# Shaping a minibinder for lumazine synthase

How does a small protein grip a surface where greasy side chains lie among charged ones? This largely helical site on 6,7-dimethyl-8-ribityllumazine synthase offers methionine, valine and leucine to bury, but a binder must also accommodate the lysines, arginines and aspartate around them.

Target sequence: MSRKKSSPHLLIVEARFYDDMADALLDGAKTALDEAGATYDIVTVPGALEIPPAISMALDAADEEGIAYDGFVALGMVIRGETYHFEIVSNESSRALMDLAVSESLAIGNGILTVENEEQAWARARRSDKDKGGFAARAALTMIALKKKLGN

Starting binder: QSVLDEPNLDELIRREAFRFFSLEQLKGFSRLQLAILAAQLFRMNSESESRAEAEEFIRRFFAWYERVRQ

This is the structural model for those sequences.
């Protein structure tokens, strides 16, 4: 064979504020990665604001543990409440992920969903509907391929 | 409806890029870093999984960037 295809290895970082929706998001992400022949580890954090620092910690740990990730899938659900907490979580998690992706040249699929209500949340979490967990996993795979194409 | 059909795509790109980085920071990024930014901006502003649409958005991002960095 003149070329061998290596399977990408990813880290899924999931926030479990809503356990049932987190299960649905994770199901979608795992299904998409399995279909692509990718392998992955899963890390659970309490909320969306913890996802960017968890990715940063994983990068630091790679040198010590010998585990190098080709890409990352961020999974979370943020549903609007009555306070500015929704705005803070949504904006700051998005900014932190963008900063990491660009500054560290990372392939990140962003599946931190920000929605107005539970109906919108379920429509996006269910693999049988909008499947945003699968969407995020496929985005990570696309970014891995892009990074390889551009030589890094 | 594709994000590429946005009547003010350049303004959308400008607004979203400057939400995250100043022009001076953009000028300091490598080509790979700029491409990652462009791809992430596409993903934030579109639900499309089309590779062709993503690549065209990235081209439009670089066309915009070349005009503003001068």
């Amino acid at each position: 064979m003149s070329r061998k295809k290596s399977s990408p290895h990813l880290l899924i970082v999931e926030a479990r504020f809503y356990d049932d929706m987190a299960d649905a998001l994770l199901d979608g992400a795992k299904t998409a990665l399995d279909e692509a022949g990718a392998t992955y580890d899963i890390v659970t954090v309490p909320g969306a604001l913890e996802i960017p620092p968890a990715i940063s910690m994983a990068l630091d740990a790679a040198d010590e543990e010998g585990i190098a990730y080709d890409g990352f899938v961020a999974l979370g659900m943020v549903i609007r409440g009555e306070t500015y907490h929704f705005e803070i979580v949504s904006n700051e998690s998005s900014r932190a992920l963008m900063d990491l992706a660009v500054s560290e040249s990372l392939a990140i699929g962003n599946g931190i969903l920000t929605v107005e209500n539970e109906e919108q949340a379920w429509a996006r979490a269910r693999r049988s509907d909008k499947d945003k967990g699968g969407f995020a996993a496929r985005a990570a795979l696309t970014m891995i391929a892009l990074k390889k194409k551009l030589g890094n | 409806q594709s994000v590429l059909d946005e009547p003010n795509l350049d303004e959308l790109i400008r607004r979203e890029a400057f939400r995250f980085f100043s022009l001076e920071q953009l000028k300091g990024f490598s080509r790979l870093q700029l491409a990652i930014l462009a791809a992430q901006l596409f993903r934030m502003n579109s639900e499309s999984e089309s590779r062709a649409e993503a690549e065209e958005f990235i081209r439009r991002f670089f066309a915009w960037y070349e005009r503003v960095r001068q």

Every structure and binding effect here is a prediction, however plausible, and none is a measurement. Each step applies script-chosen changes to the parent, the best design so far. The binder has 70 residues, so any residue numbered above 70 is the target's.

## Step 1: Q33->R and L41->M

Q: In the binder's third helix, Q33 rests on target V102 and hydrogen-bonds to its backbone, while L41 grazes M98. What do arginine and methionine do here?

A: The pair is strongly disfavored by the calculation. No reliable pose emerges, so there are no contacts to explain why.

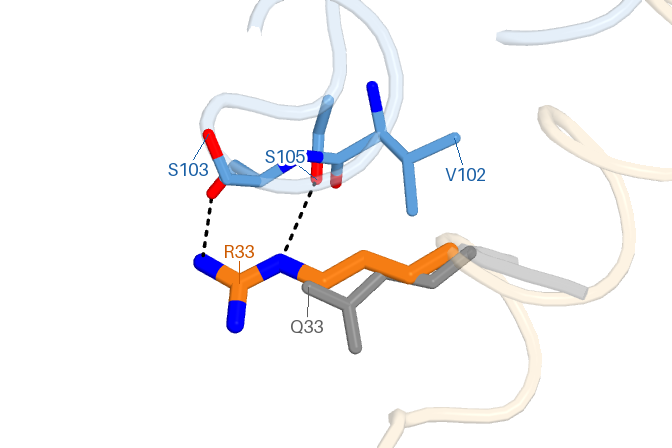
Q33->R near target V102, S103 and S105, with the old side chain gray, the new one orange and target residues blue. Each close-up shows one of several predicted models, with close polar atoms joined by dashes; a bond that most other predictions lack is treated as absent in the text.

## Step 2: F21->I and M44->R

Q: Loop residue F21 lies against M98 and V102, and M44 in helix 3 brushes S94 and M98. How do isoleucine and arginine fare?

A: The calculation strongly disfavors them. The binder sits differently, with I21 lacking a stable contact and R44 touching L150 and hydrogen-bonding to its backbone. Losing the ring may remove an anchor, though arginine could also drive the shift.

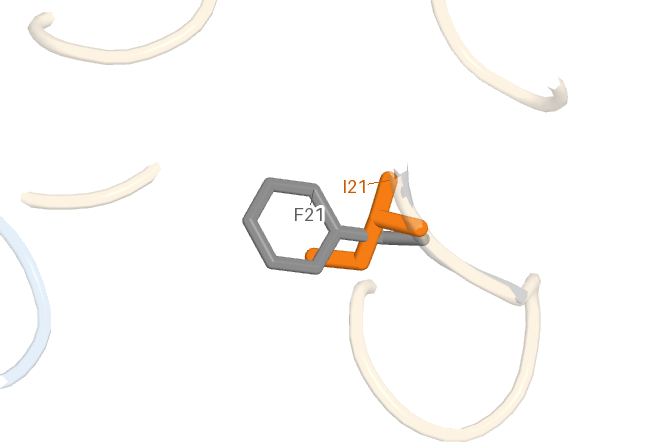
F21->I, with the old binder superimposed on the new pose and no target residue near enough to draw.

## Step 3: L37->I and A39->F

Q: Along helix 3, L37 meets M98 and A39 meets M143. What if they become isoleucine and phenylalanine?

A: This design is disfavored. F39 spreads across A139, T142 and M143, and R43 gains a hydrogen bond to the N110 backbone, but I37 trades M98 for V102. Uncovering M98 may outweigh the gains.

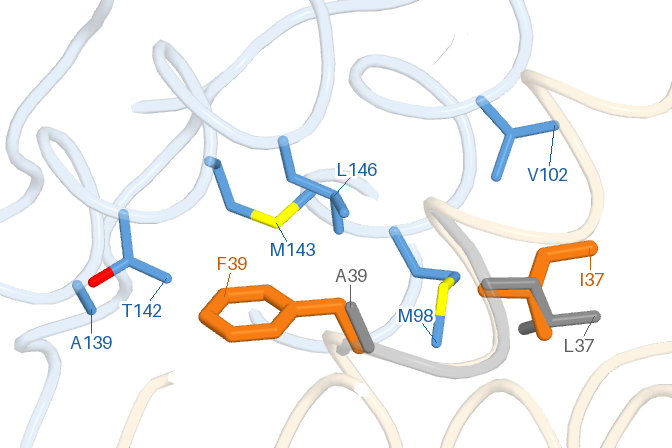
L37->I and A39->F among target M98, V102, A139, T142, M143 and L146.

## Step 4: L37->W and L41->V

Q: Both leucines face M98, L37 closely and L41 marginally. What comes of enlarging the first and shrinking the second?

A: The result is strongly disfavored. W37 reaches M98 and V102, A35 meets L150, and E55 meets L146 and K149. However, V41 has no lasting contact, F21 leaves M98, and R19 loses its backbone hydrogen bond to R95. The bulky indole may displace its neighbors.

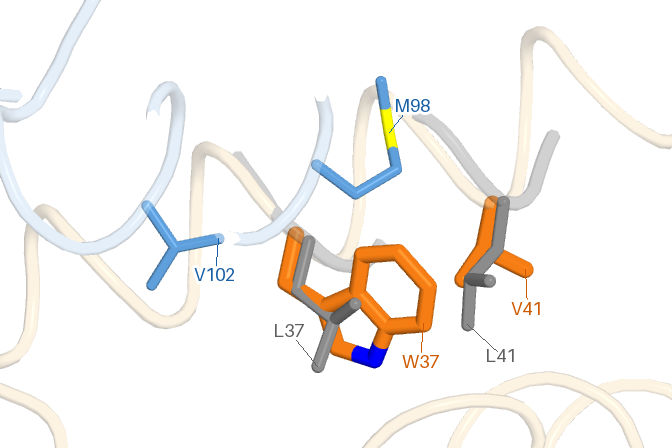
L37->W and L41->V beside target M98 and V102.

## Step 5: I36->L and R43->K

Q: In helix 3, I36 nestles among A101, V102, S105 and M143, while R43 skims A139. Do two conservative swaps matter?

A: The calculation is indifferent, and the parent stays. L36 keeps only S105, while K43 settles against F135 and A139, so loss and gain may cancel.

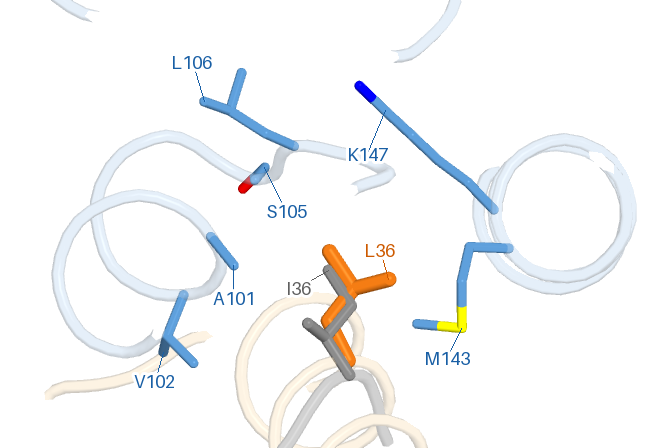
I36->L with target A101, V102, S105, L106, M143 and K147.

## Step 6: F20->L and Q40->Y

Q: F20 in helix 1 covers R95 and M98. Q40 in helix 3 touches M98 and hydrogen-bonds to the backbone of strand residue I108. What happens with leucine and tyrosine?

A: They are heavily disfavored. Y40 keeps M98 but lacks the bond to I108, which probably needs glutamine's amide. L20 retains both partners and takes over R19's backbone bond to R95. M44 moves onto M98, while F21 and L37 come off it.

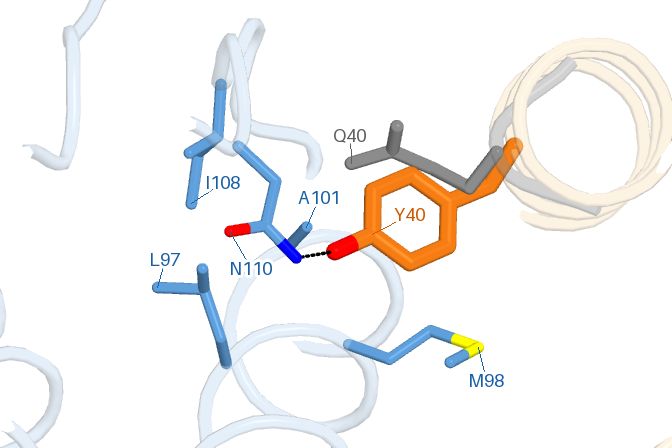
Q40->Y near target L97, M98, A101, I108 and N110.

## Step 7: A39->Y and R51->I

Q: A39 offers M143 just a methyl group, and R51 in helix 4 has no regular target partner. How do tyrosine and isoleucine compare?

A: The pair is favored by the calculation, and both changes enter the parent. Y39 lies across T142, M143 and L146 and hydrogen-bonds to the A139 backbone, while I51 only grazes T142. A ring with a polar tip plausibly suits this mostly nonpolar patch, though neither change is tested alone. F39 covers similar ground in step 3, hinting that I37 is the liability there.

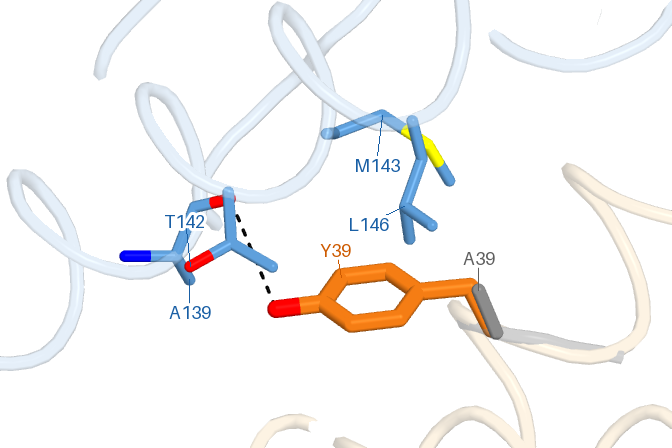
A39->Y beside target A139, T142, M143 and L146.

## Step 8: R19->W and R43->A

Q: R19 in helix 1 makes a backbone hydrogen bond to R95, and R43 now leans on F135. What follows when both arginines go?

A: The calculation favors this too, and both changes carry forward. W19 keeps the bond and adds packing against N91 and R95, while F21 gains D99. A43 scarcely reaches F135, Y39 loses its hydrogen bond, and E47 loses its salt bridge to K132. The broad indole may compensate, or shedding positive charge may help beside this basic surface.

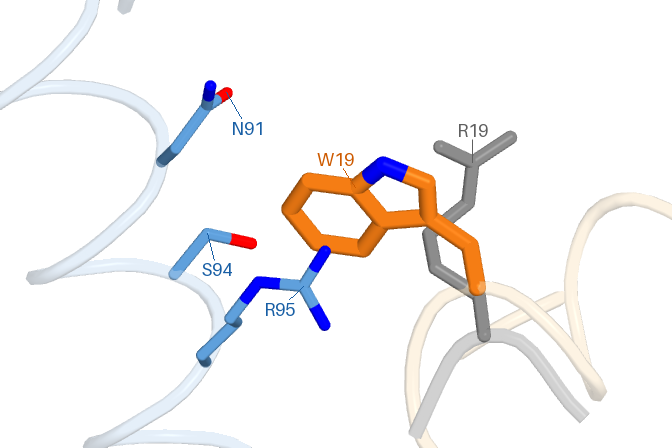
R19->W next to target N91, S94 and R95.

## Step 9: F20->L and E47->D

Q: F20 sits on R95 and M98, and loop residue E47 now pairs with K130. What does trimming both do?

A: It is strongly disfavored. L20 keeps the same partners and D47 pairs with K132. As in step 6, F21 and L37 leave M98 while M44 arrives, and here L37 shifts to V102. The repetition suggests that the F20 ring organizes its neighbors.

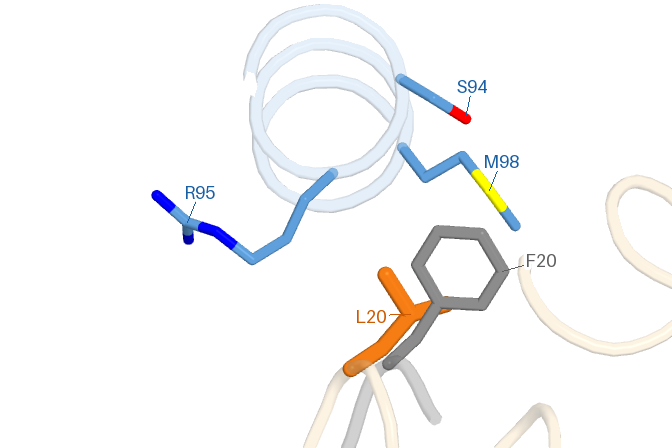
F20->L against target S94, R95 and M98.

## Step 10: F21->L and S46->E

Q: In the binder's loops, F21 contacts M98, D99 and V102, and S46 brushes F135. How are leucine and glutamate received?

A: The calculation disfavors them by a wide margin. L21 holds no consistent contact, and E46 only skims K132. L32, L37 and Y39 find new partners, but W19 loses its bond to R95, I36 leaves M143, and Y39 leaves T142. Like isoleucine, leucine may lack the ring's reach.

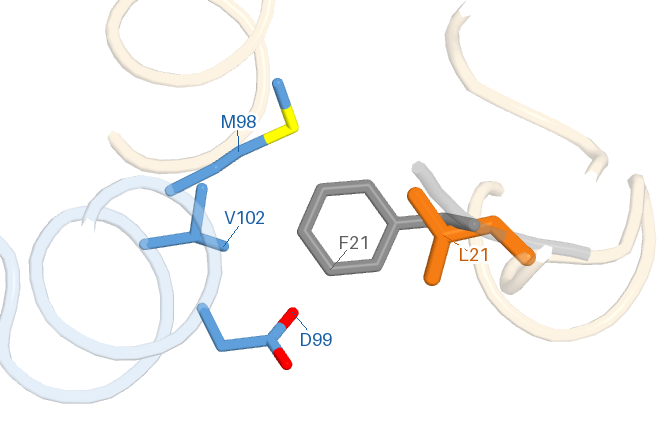
F21->L with target M98, D99 and V102.

## Step 11: F29->L and A52->E

Q: Loop residue F29 touches V102, while A52 in helix 4 has no settled contact. What about leucine and glutamate here?

A: They are neither favored nor disfavored, and the parent is kept. L29 still reaches V102, E52 remains free, and F21 loses D99. A smaller hydrophobic group seems sufficient at 29.

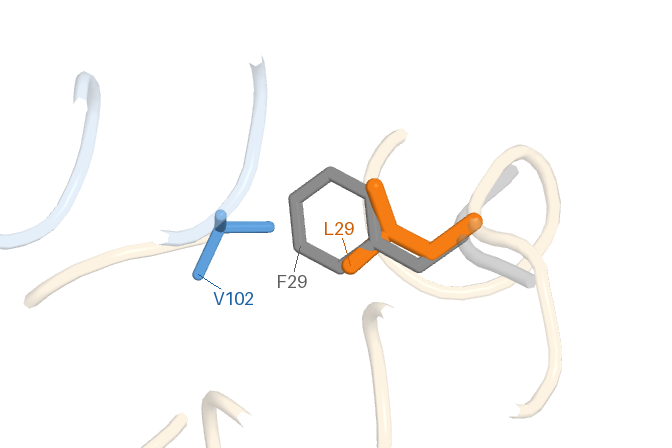
F29->L beside target V102.

## Step 12: D5->E and L12->F

Q: Neither D5, in a loop, nor L12, in helix 1, steadily engages the target. Does enlarging them register?

A: The calculation shows no real preference, so neither is adopted. E5 and F12 also stay off the interface, which probably explains the tie.

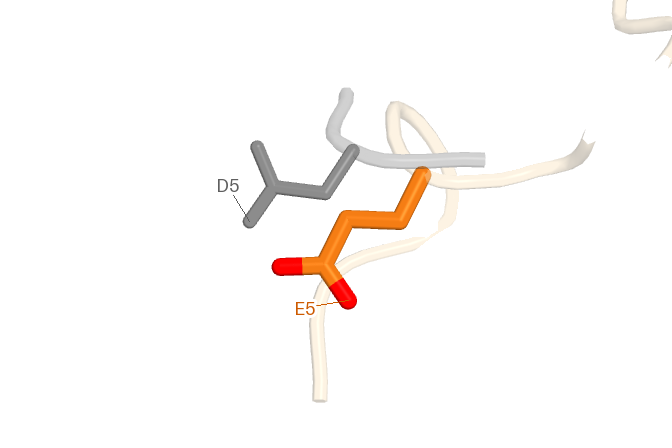
D5->E, with no target residue close enough to show.

## Step 13: A35->S and L41->H

Q: In helix 3, A35 lightly touches L146 and L150, as L41 does M98. What if both become more polar?

A: This is strongly disfavored. S35 and H41 make the same faint contacts, which leaves the result unexplained. Polar groups may be costly beside these greasy residues, or may disturb the binder's own packing.

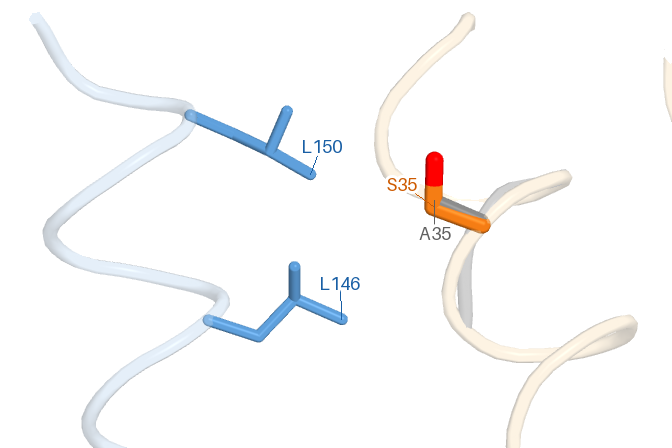
A35->S near target L146 and L150.

## Step 14: R14->S and F29->L

Q: R14 in helix 1 has no persistent target contact, and F29 rests on V102. Where do serine and leucine leave the design?

A: It comes out about level with the parent, which stays. S14 finds no partner, L29 keeps V102, and F21 again loses D99, suggesting that this last contact is dispensable.

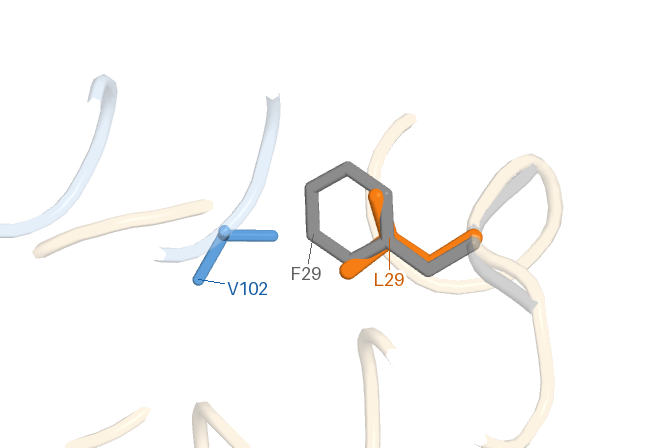
F29->L alongside target V102.

## Step 15: F62->L and A63->E

Q: F62 and A63 lie in helix 4, without stable target contacts. What is the effect of removing a ring and adding a charge?

A: Neither version is preferred, and the parent stands. Both new residues remain clear of the target. L32 loses K147, apparently at little cost.

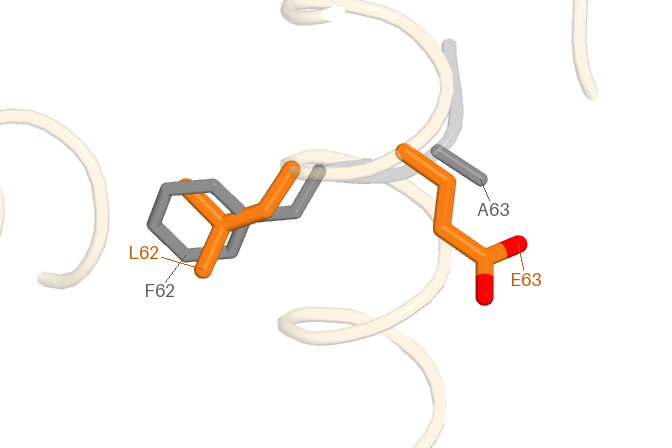
F62->L and A63->E, with no target residue within drawing range.

## Step 16: F21->Y and L37->Y

Q: F21 spans M98, D99 and V102, and L37 adjoins M98. How does tyrosine do at both positions?

A: It is disfavored by the calculation. Y21 keeps M98 and hydrogen-bonds to D99 but gives up V102. Y37 touches M98 and V102, and F20 gains a backbone bond to R95. The extra bonds may not repay crowding or the partial burial of hydroxyls.

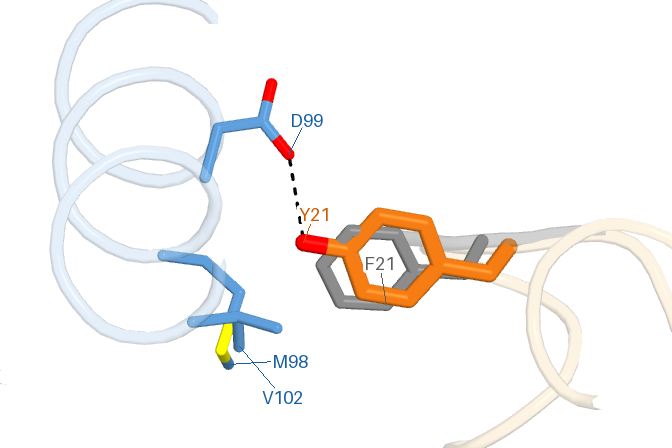
F21->Y among target M98, D99 and V102.

## Step 17: L32->V and L41->A

Q: In helix 3, L32 lies along K147 and L150, and L41 just reaches M98. What happens when both are shortened?

A: The calculation strongly disfavors the pair. V32 retains only L150, and A41 loses touch with the target. Every design that replaces L41 fares much worse, so it may support the binder's fold, although a second change always accompanies it.

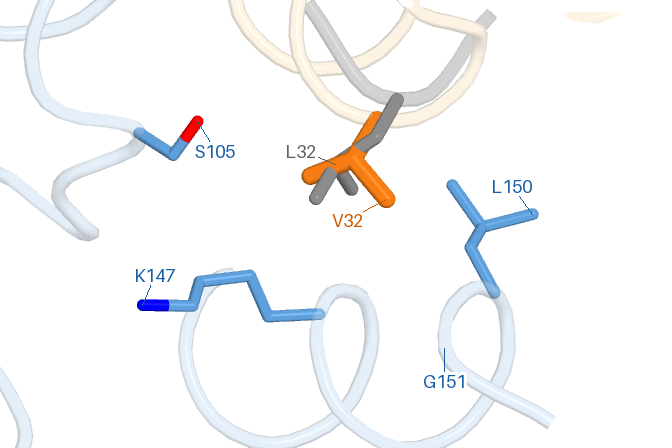
L32->V near target S105, K147, L150 and G151.

## Step 18: W19->N and F20->E

Q: W19 covers N91 and R95, with a backbone bond to the latter, and F20 covers R95 and M98. How do polar replacements compare?

A: They are strongly disfavored. N19 hardly reaches R95, and E20 keeps M98 but brings its negative charge close to D99. F21 loses D99, while E47 regains a salt bridge to K132. Lost aromatic packing and charge repulsion probably both contribute.

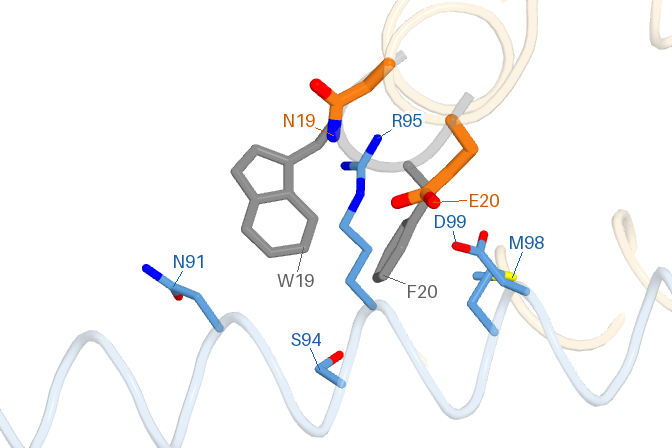
W19->N and F20->E with target N91, S94, R95, M98 and D99.

## The best design

The design from step 8 is the best overall and is favored over the start. It carries R19->W, A39->Y, R43->A and R51->I, and its interface is predicted with confidence.

Final binder: QSVLDEPNLDELIRREAFWFFSLEQLKGFSRLQLAILAYQLFAMNSESESIAEAEEFIRRFFAWYERVRQ

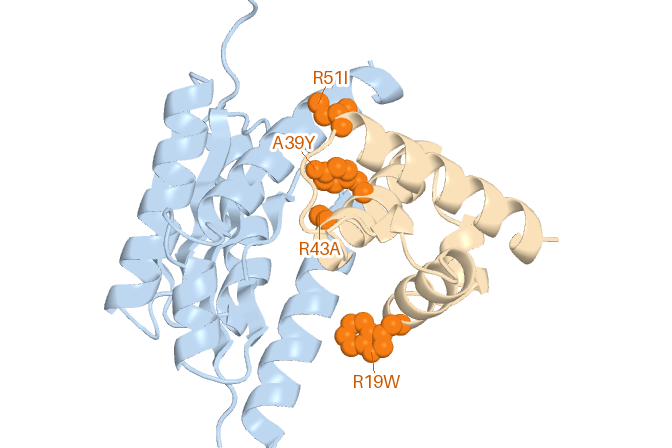
The final complex, with the target pale blue, the binder pale orange and side chains that differ from the start as orange spheres.

## What this target wants

The predictions favor a hydrophobic cover over target M98 and V102, built from binder F20, F21, I36 and L37, with phenylalanine or leucine at 29. Beside it, the amides of Q33 and Q40 hydrogen-bond to the target backbone. Large aromatics appear to suit the flanking patches, W19 on N91 and R95 and Y39 on A139, T142 and M143, though each arrives together with an arginine removal elsewhere. L32 covers K147 and L150, and the acidic E47, E49 and E55 pair with K130, R138 and K149.

The predictions disfavor designs that replace phenylalanine at 20 or 21, reshape L37, swap out either glutamine, or put an acid beside D99. They also favor keeping L41, despite its slight contact. Because the changes come in pairs, the firmest warnings are those that recur, at binder positions 20, 21, 37 and 41.